# A nanobody and the helices of a YcfA family protein

The starting design is a 124-residue nanobody that lies across the helices of its target, a YcfA family protein, and reaches the target's C-terminal tail. Every structure and binding change here is a computer prediction, not an experimental observation.

Target sequence: MGKYEKLLFQILRGSSDANISFSDLVKLLSHFGFEMRVKGSHHIFRKDGVEERPNLQKEGSKAKPYQVKQVRNLILKYKLGDEE

Starting nanobody: QVQLQESGGGLVQAGDSLRLSCAASGRTSDIYIMGWFRQAPGKEREFVAGINVSDDDTHYADFVKGRFTISRDNVKNTVYLQMNSLKPEDTAVYYCAAIVPRRRGNSTHINLYWGQGTQVTVSS

Computed backbone of the complex, before any changes:
Amino acid sequence: MGKYEKLLFQILRGSSDANISFSDLVKLLSHFGFEMRVKGSHHIFRKDGVEERPNLQKEGSKAKPYQVKQVRNLILKYKLGDEE
Amino acid sequence: QVQLQESGGGLVQAGDSLRLSCAASGRTSDIYIMGWFRQAPGKEREFVAGINVSDDDTHYADFVKGRFTISRDNVKNTVYLQMNSLKPEDTAVYYCAAIVPRRRGNSTHINLYWGQGTQVTVSS
């Protein structure tokens, strides 16, 4: 029962998007195999097989709800996590 | 490592009930959460219900409003979704999912497994 499995379920439920740490959201994307570049406050993600390149701008310690929704929809659209 | 197989979908009329089943096989001892998602044509896949395998704690999307109940049979490694008072807007492919922590080996990786889906169609 790890921190990021709990975070994943929280995000997938969509019930508390305003209470997700930005750094935790970034680490969750890394757990799904995204590579990250930082350009100023922008965190740009890329993963082979994913068309989108999410661009998450850090604006304080918490992720914005729309950023959380964006990540959730990517996980669901590409069924991420079934790659082992 | 985990295979999920949904069943129980079909065509029903508004107001009817259906019960979906999801059987898990393979390395099922480490499953943390089992749950249901749905996707209507042209819409995003969305959470419906989930259950924590260790304590049977349950979670529901707001749109469920007490109409659906998730439950689990520990012996069969199966979760159920009892869907009552079905509406045409419940029409979707319903997918079972499982969140499985990676086995201890000093590596943290999240495994999220999906079934192939079962169609539920609610006619007016």

Numbering runs sequentially along each chain, without an antibody scheme. The binder's Tyr32 and Ile33 in CDR1, His59 in CDR2, and Ile99 and Pro101 in CDR3 sit along the target's first helix, around Glu5, Phe9 and Arg13. Its framework residues Phe37, Phe47 and Trp114 together cover the target's Phe9, Leu12 and Leu76, while more of CDR3 meets the target's His31 and tail.

Each round makes one or more substitutions in the working design, the best so far.

## CDR2 beside the first helix

Which binds more strongly, H59E or the starting design? The starting design, the model predicts. The binder's His59 rests against the target's Phe9 and Arg13. Glutamate keeps both contacts and adds a salt bridge to the arginine, which looks attractive. However, a charge is costly to strip of water, and histidine's ring may be the better neighbor for Phe9.

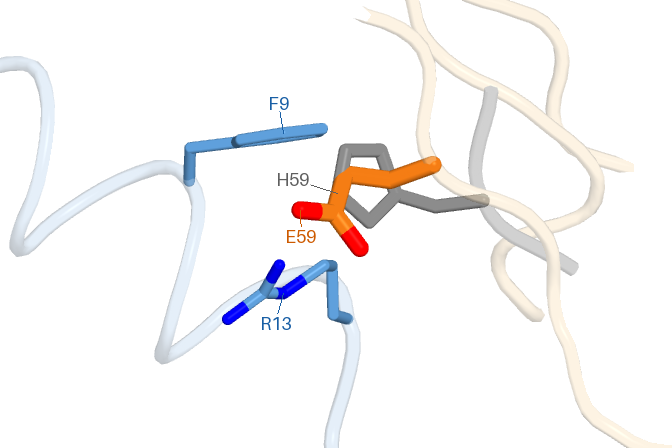
H59E beside the target's Phe9 and Arg13, with the old side chain gray, the new one orange and target residues blue. Each close-up shows one of several predicted models, with close polar atoms joined by dashes; only those that persist from model to model count as bonds in the text.

Does H59G improve binding? No, predicted binding falls sharply. Without a side chain, position 59 leaves the target's Phe9 and only grazes Arg13, and the binder's Leu112 loses the target's Leu12. Glutamate at least preserves the packing, so filling this space seems to matter.

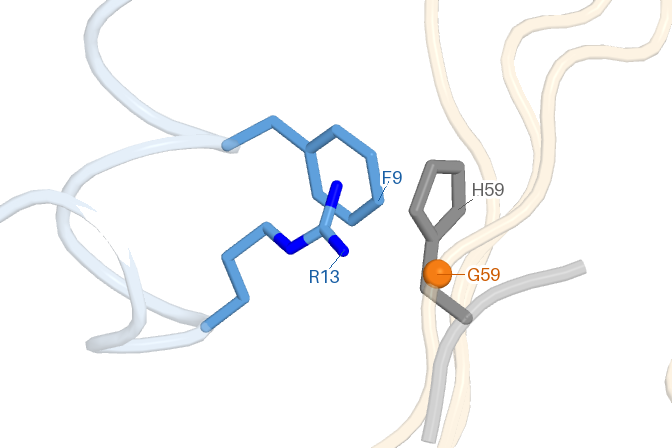
H59G with the target's Phe9 and Arg13.

## CDR1 and CDR3 around the target's Glu5

Would binding suffer with Y32F/I99F/T108D? Yes, badly, in the prediction. The binder's Phe32 gives up the target's Lys6, and Phe99 trades the target's Glu5 for Leu12. Asp108 keeps a backbone hydrogen bond to the target's His31 but loses threonine's packing there. With three substitutions together, none can be singled out.

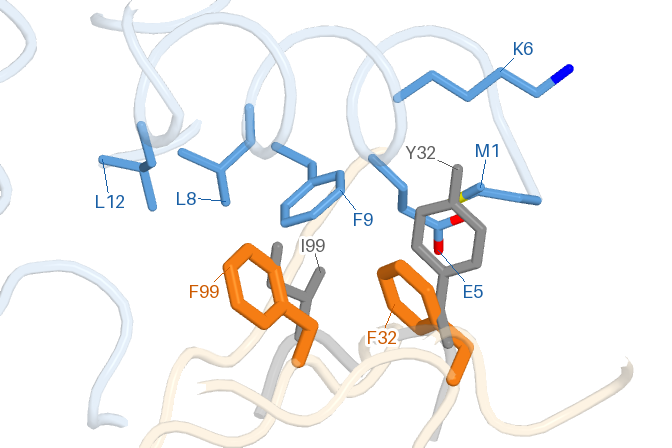
I99F and Y32F near the target's Glu5, Lys6, Leu8, Phe9 and Leu12.

How does P101W rank against the working design? The variant is predicted to bind more strongly. The binder's Pro101 touches only the target's Glu5, whereas tryptophan spreads across Gly2, Glu5 and Lys6. Its broad ring probably helps by covering more of the helix's beginning.

P101W is carried forward. In this model, the binder's Arg102 lies against the target's Glu5, and Thr108 only brushes His31.

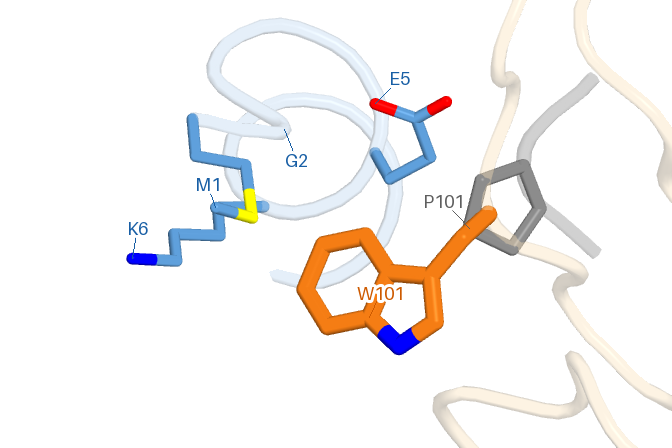
P101W with the target's Met1, Gly2, Glu5 and Lys6.

Does R102Y strengthen binding? No, it is predicted to weaken it greatly. The binder's Arg102 makes a salt bridge and a backbone hydrogen bond with the target's Glu5, and a hydrogen bond with His31. Tyrosine merely skims the target's Asp82 and Glu83, while neighboring Trp101 loses Gly2 and Lys6. A long, positive side chain appears to suit these acidic surroundings.

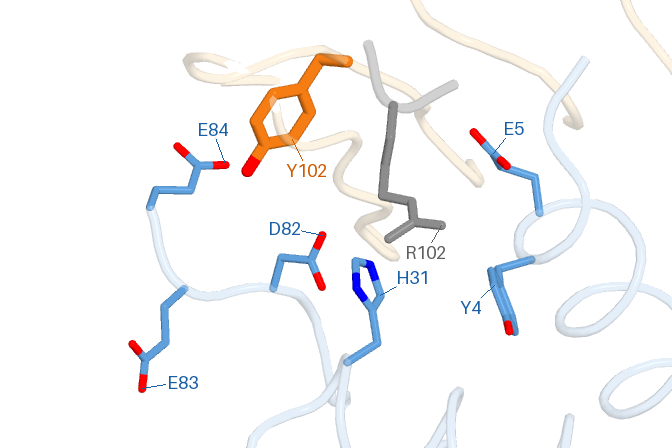
R102Y among the target's Glu5, His31, Asp82 and Glu83.

Would R102Y/T108P/H109R cost any binding? Yes, a great deal, according to the model. The binder's Tyr102 finds no steady partner, and positions 108 and 109 stay at the fringe of the interface. Arg109 scarcely reaches the target's Glu83, so it does not appear to replace the lost arginine. R102Y could account for the drop by itself.

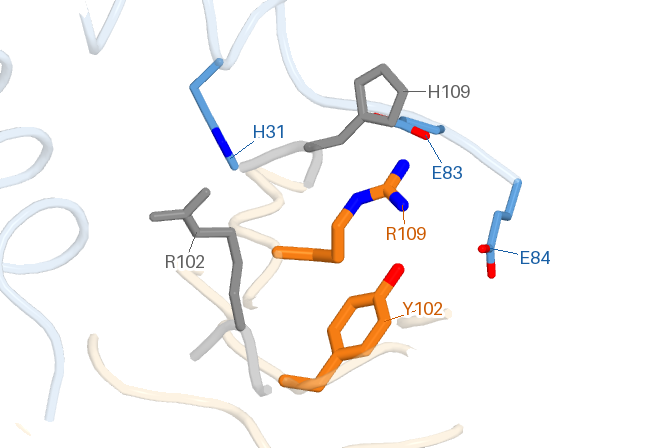
H109R and R102Y near the target's His31, Glu83 and Glu84, with the old binder laid onto the new pose.

Which is stronger, V100T or the working design? The working design, by a wide computed margin. Valine and threonine are similar in shape, and both hardly touch the target's Glu5. Yet the binder's Trp101 loses the target's Gly2 and Lys6, and Tyr32 also loses Lys6. Perhaps the nonpolar valine supports the loop that positions these rings.

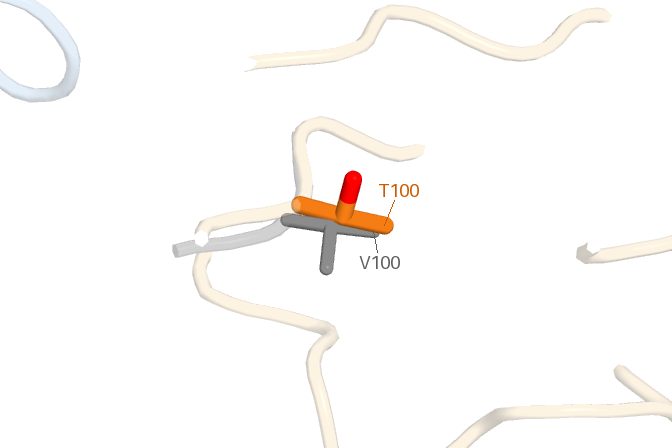
V100T, with no target residue close enough to be drawn.

Does T108P help? No, predicted binding stays about the same. Threonine and proline both make only glancing contact with the target's His31, so in this pose there seems little to gain or lose. The working design keeps Thr108.

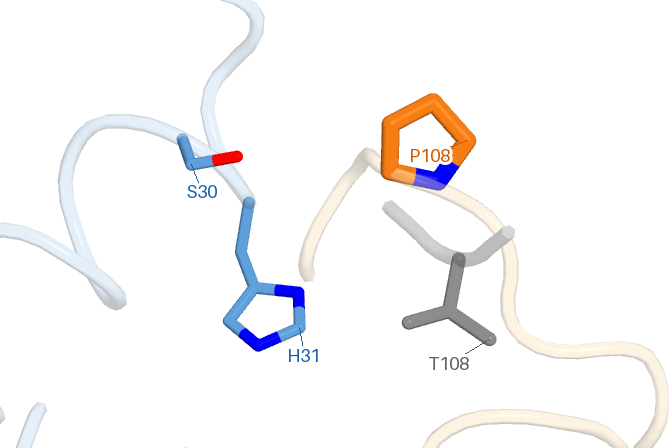
T108P next to the target's Ser30 and His31.

Would binding suffer under Y32F/R102Y/N111G? Yes, the predicted loss is large. The binder's Phe32 still meets the target's Glu5 and Lys6, and position 111 remains marginal. Tyr102 hydrogen bonds to the target's Asp82, but arginine's links to Glu5 and His31 are gone. Their loss is a likely contributor, as in the earlier R102Y rounds.

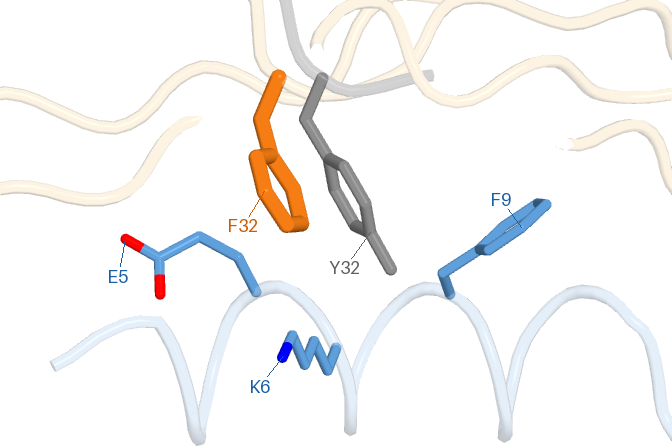
Y32F with the target's Glu5, Lys6 and Phe9.

## The hydrophobic patch around the target's Leu8

How does I33P/N111T/L112R compare with the working design? It is predicted to be far weaker, and the model cannot settle on a pose. In the working design, the binder's Ile33 touches the target's Phe9, Asn111 grazes Gly81, and Leu112 nestles against Leu8 and Leu12. A charge among those leucines could be costly, as could a proline constraining CDR1, but there are no reliable new contacts to check.

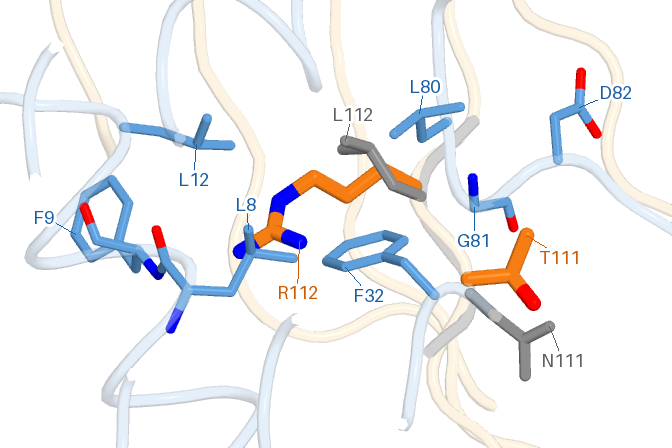
L112R and N111T near the target's Leu8, Leu12 and Gly81, with the variant laid onto the earlier pose.

Does I99W/H109L/L112H give tighter binding? No, the prediction is much weaker, again without a trustworthy pose. Position 109 is peripheral, but the binder's Ile99 and Leu112 both lean on the target's Leu8. Tryptophan may crowd that spot, and histidine may be too polar for it. Both explanations are conjecture.

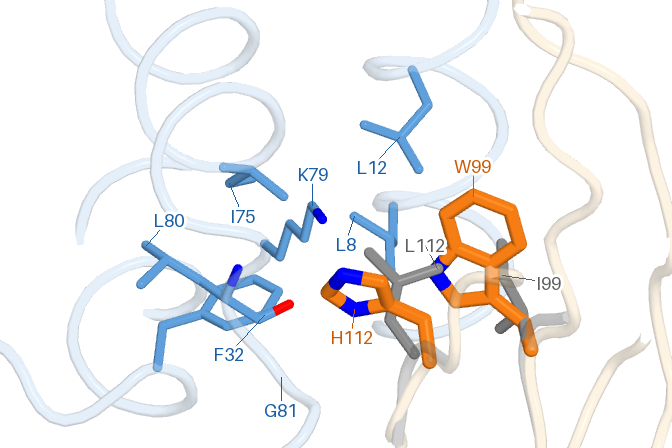
L112H and I99W near the target's Leu8, Leu12 and Phe32, with the variant laid onto the earlier pose.

Would Y32F alone hurt binding? Yes, severely, the model suggests. Removing the hydroxyl leaves the binder's ring on the target's Glu5 but off Lys6. Tyrosine may suit these charged neighbors better, although that small change in contacts hardly explains so large a drop.

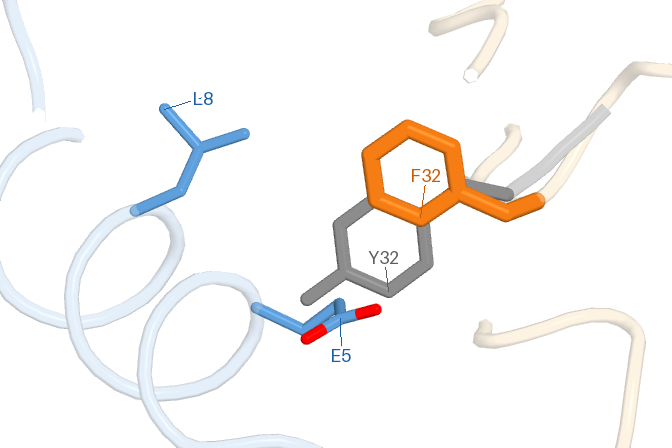
Y32F with the target's Glu5 and Leu8, the old binder laid onto the new pose.

Which binds more strongly, Y32F/I99F/S107E or the working design? The variant is predicted to be far stronger, and all three substitutions are carried forward.

The pose shifts. The binder's Phe99 leaves the target's Glu5 and Phe9 to sit among Leu8, Phe32 and Ile75, a hydrophobic cluster well suited to an aromatic ring. The binder's own Phe32 exchanges the target's Lys6 for Leu8, which Ile33 now reaches too. Trp101 moves to the target's Tyr4 and His31. Position 107 has no steady contact before or after.

Better burial of nonpolar surface is a plausible explanation, but the credit belongs to the combination. The same two phenylalanines scored poorly alongside T108D, before Trp101 was present.

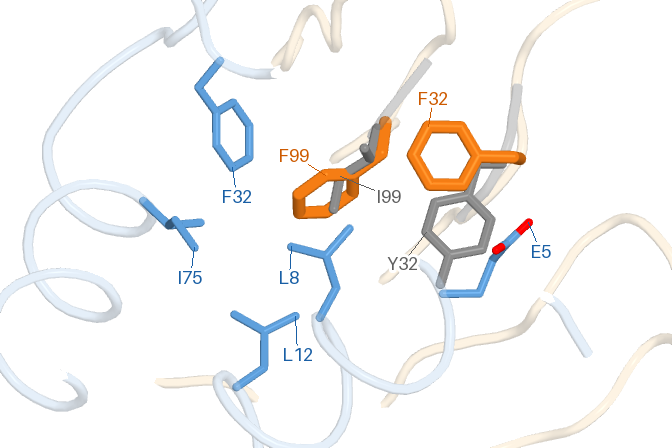
I99F and Y32F with the target's Glu5, Leu8, Phe32 and Ile75, the old binder laid onto the new pose.

## CDR3 along the target's His31 and tail

Does G50D/W101L/H109Y improve binding? No, it is computed to be much worse. In CDR2, Asp50 gains a salt bridge to the target's Arg13 where glycine only brushed Phe9. But the pose moves: the binder's Leu101 touches the target's Glu5 instead of Tyr4 and His31, and Tyr109 keeps His31 while losing histidine's hydrogen bond to Asp82. The new charge pair apparently cannot offset the rest.

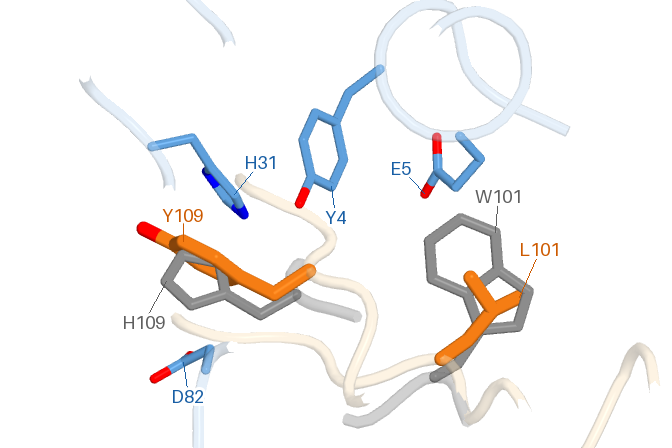
H109Y and W101L with the target's Tyr4, Glu5, His31 and Asp82, the old binder laid onto the new pose.

Would binding suffer with H109Q? Yes, it is predicted to decline. In the working pose, the binder's His109 lies against the target's His31 and hydrogen bonds to Asp82. Glutamine can form hydrogen bonds too, yet only skims both residues. The compact ring probably holds the two contacts better than a flexible chain does.

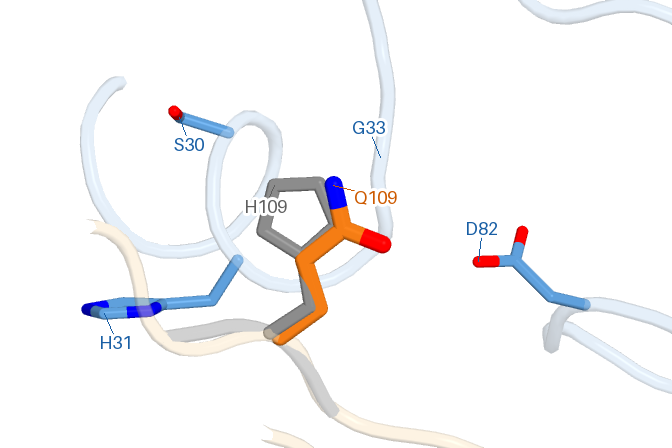
H109Q with the target's Ser30, His31, Gly33 and Asp82.

How does F32H/F99P/T108N rank against the working design? Far below it in predicted binding. The binder's His32 loses the target's Leu8, Pro99 retreats from the target's Phe32 and Ile75 to the first helix, and Asn108 lacks Thr108's backbone hydrogen bond to His31. The pose shifts, and the loss of hydrophobic packing likely contributes.

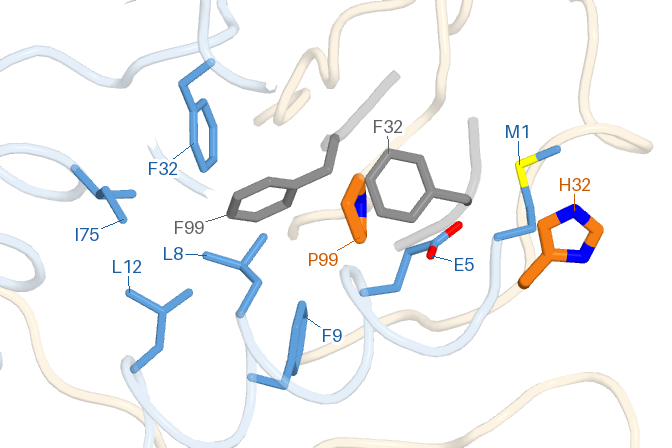
F99P and F32H near the target's Glu5, Leu8, Phe9, Phe32 and Ile75.

Does D57S/V100T/T108E make binding stronger? No, the model predicts a steep fall. The binder's position 57 loses only a faint touch on the target's Met1, and position 100 has no steady contact either way. Glu108 drops the backbone hydrogen bond to the target's His31, and the binder's Phe32 slips off Leu8. V100T was costly alone in the earlier pose, so the blame need not lie with position 108.

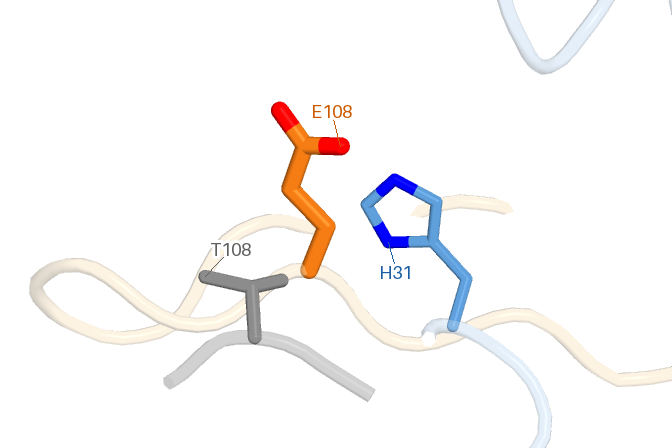
T108E beside the target's His31.

## The binder's contacts around Phe9 and Leu8 of the target

Would G50S weaken binding? Yes, greatly, in the model. Glycine and serine both sit just at the edge of the target's Phe9, but with serine the binder's Ile33 loses Leu8 and Phe9. Even a small side chain may disturb the packing nearby, which would also fit the variant carrying Asp50.

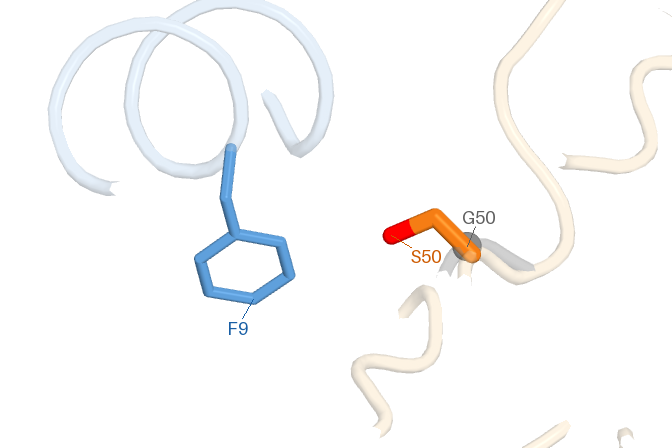
G50S beside the target's Phe9.

Which binds more strongly, F99L or the working design? The working design is predicted to be much stronger. Leucine keeps contact with the target's Phe32 but loses Leu8 and Ile75, and the binder's Ile33 and Leu112 also give up packing. Being hydrophobic is apparently not enough: in this pose, phenylalanine's size and flat shape seem necessary to span the cluster.

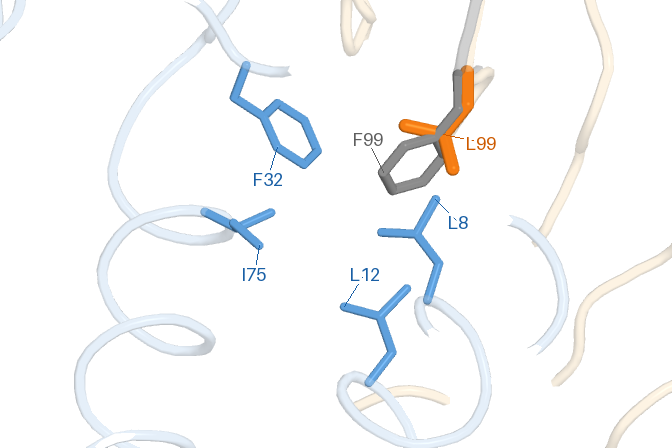
F99L among the target's Leu8, Leu12, Phe32 and Ile75.

## What this target wants

The best design carries Y32F/I99F/P101W/S107E. Its modelled interface is confident, and its predicted binding is far better than that of the start.

Final nanobody: QVQLQESGGGLVQAGDSLRLSCAASGRTSDIFIMGWFRQAPGKEREFVAGINVSDDDTHYADFVKGRFTISRDNVKNTVYLQMNSLKPEDTAVYYCAAFVWRRRGNETHINLYWGQGTQVTVSS

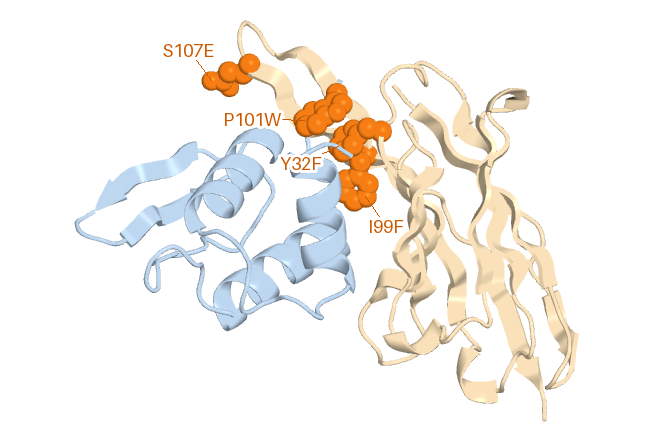
The final complex, with the target pale blue, the binder pale orange and the side chains that differ from the start as orange spheres.

The predictions favor a well-filled hydrophobic center. The binder's Phe99 spans the target's Leu8, Phe32 and Ile75, with Ile33 on the first helix and Leu112 on Ile75 and Leu80. Phenylalanine at binder position 32 is favored only in combination. Around these, the framework's Phe37, Phe47 and Trp114 cover the target's Phe9, Leu12 and Leu76, though none was varied.

At the edges, the predictions favor rings: the binder's Trp101 against the target's Tyr4 and His31, His109 between His31 and Asp82, and His59 on Phe9. The binder's Arg104 and Asp62 add untested salt bridges to the target's Asp82 and Arg13, and backbone hydrogen bonds tie CDR3 to His31 and Leu80. The model also prefers keeping the binder's Gly50 and Val100, despite their scant contact, and Arg102, which was tested only in the earlier pose.

The predictions argue against shrinking the binder's Phe99, adding a side chain at position 50, or giving up packing for a salt bridge to the target's Arg13. More tentatively, they discourage polar or charged replacements for the binder's Leu112. Because the pose can move, each substitution is best judged together with its neighbors.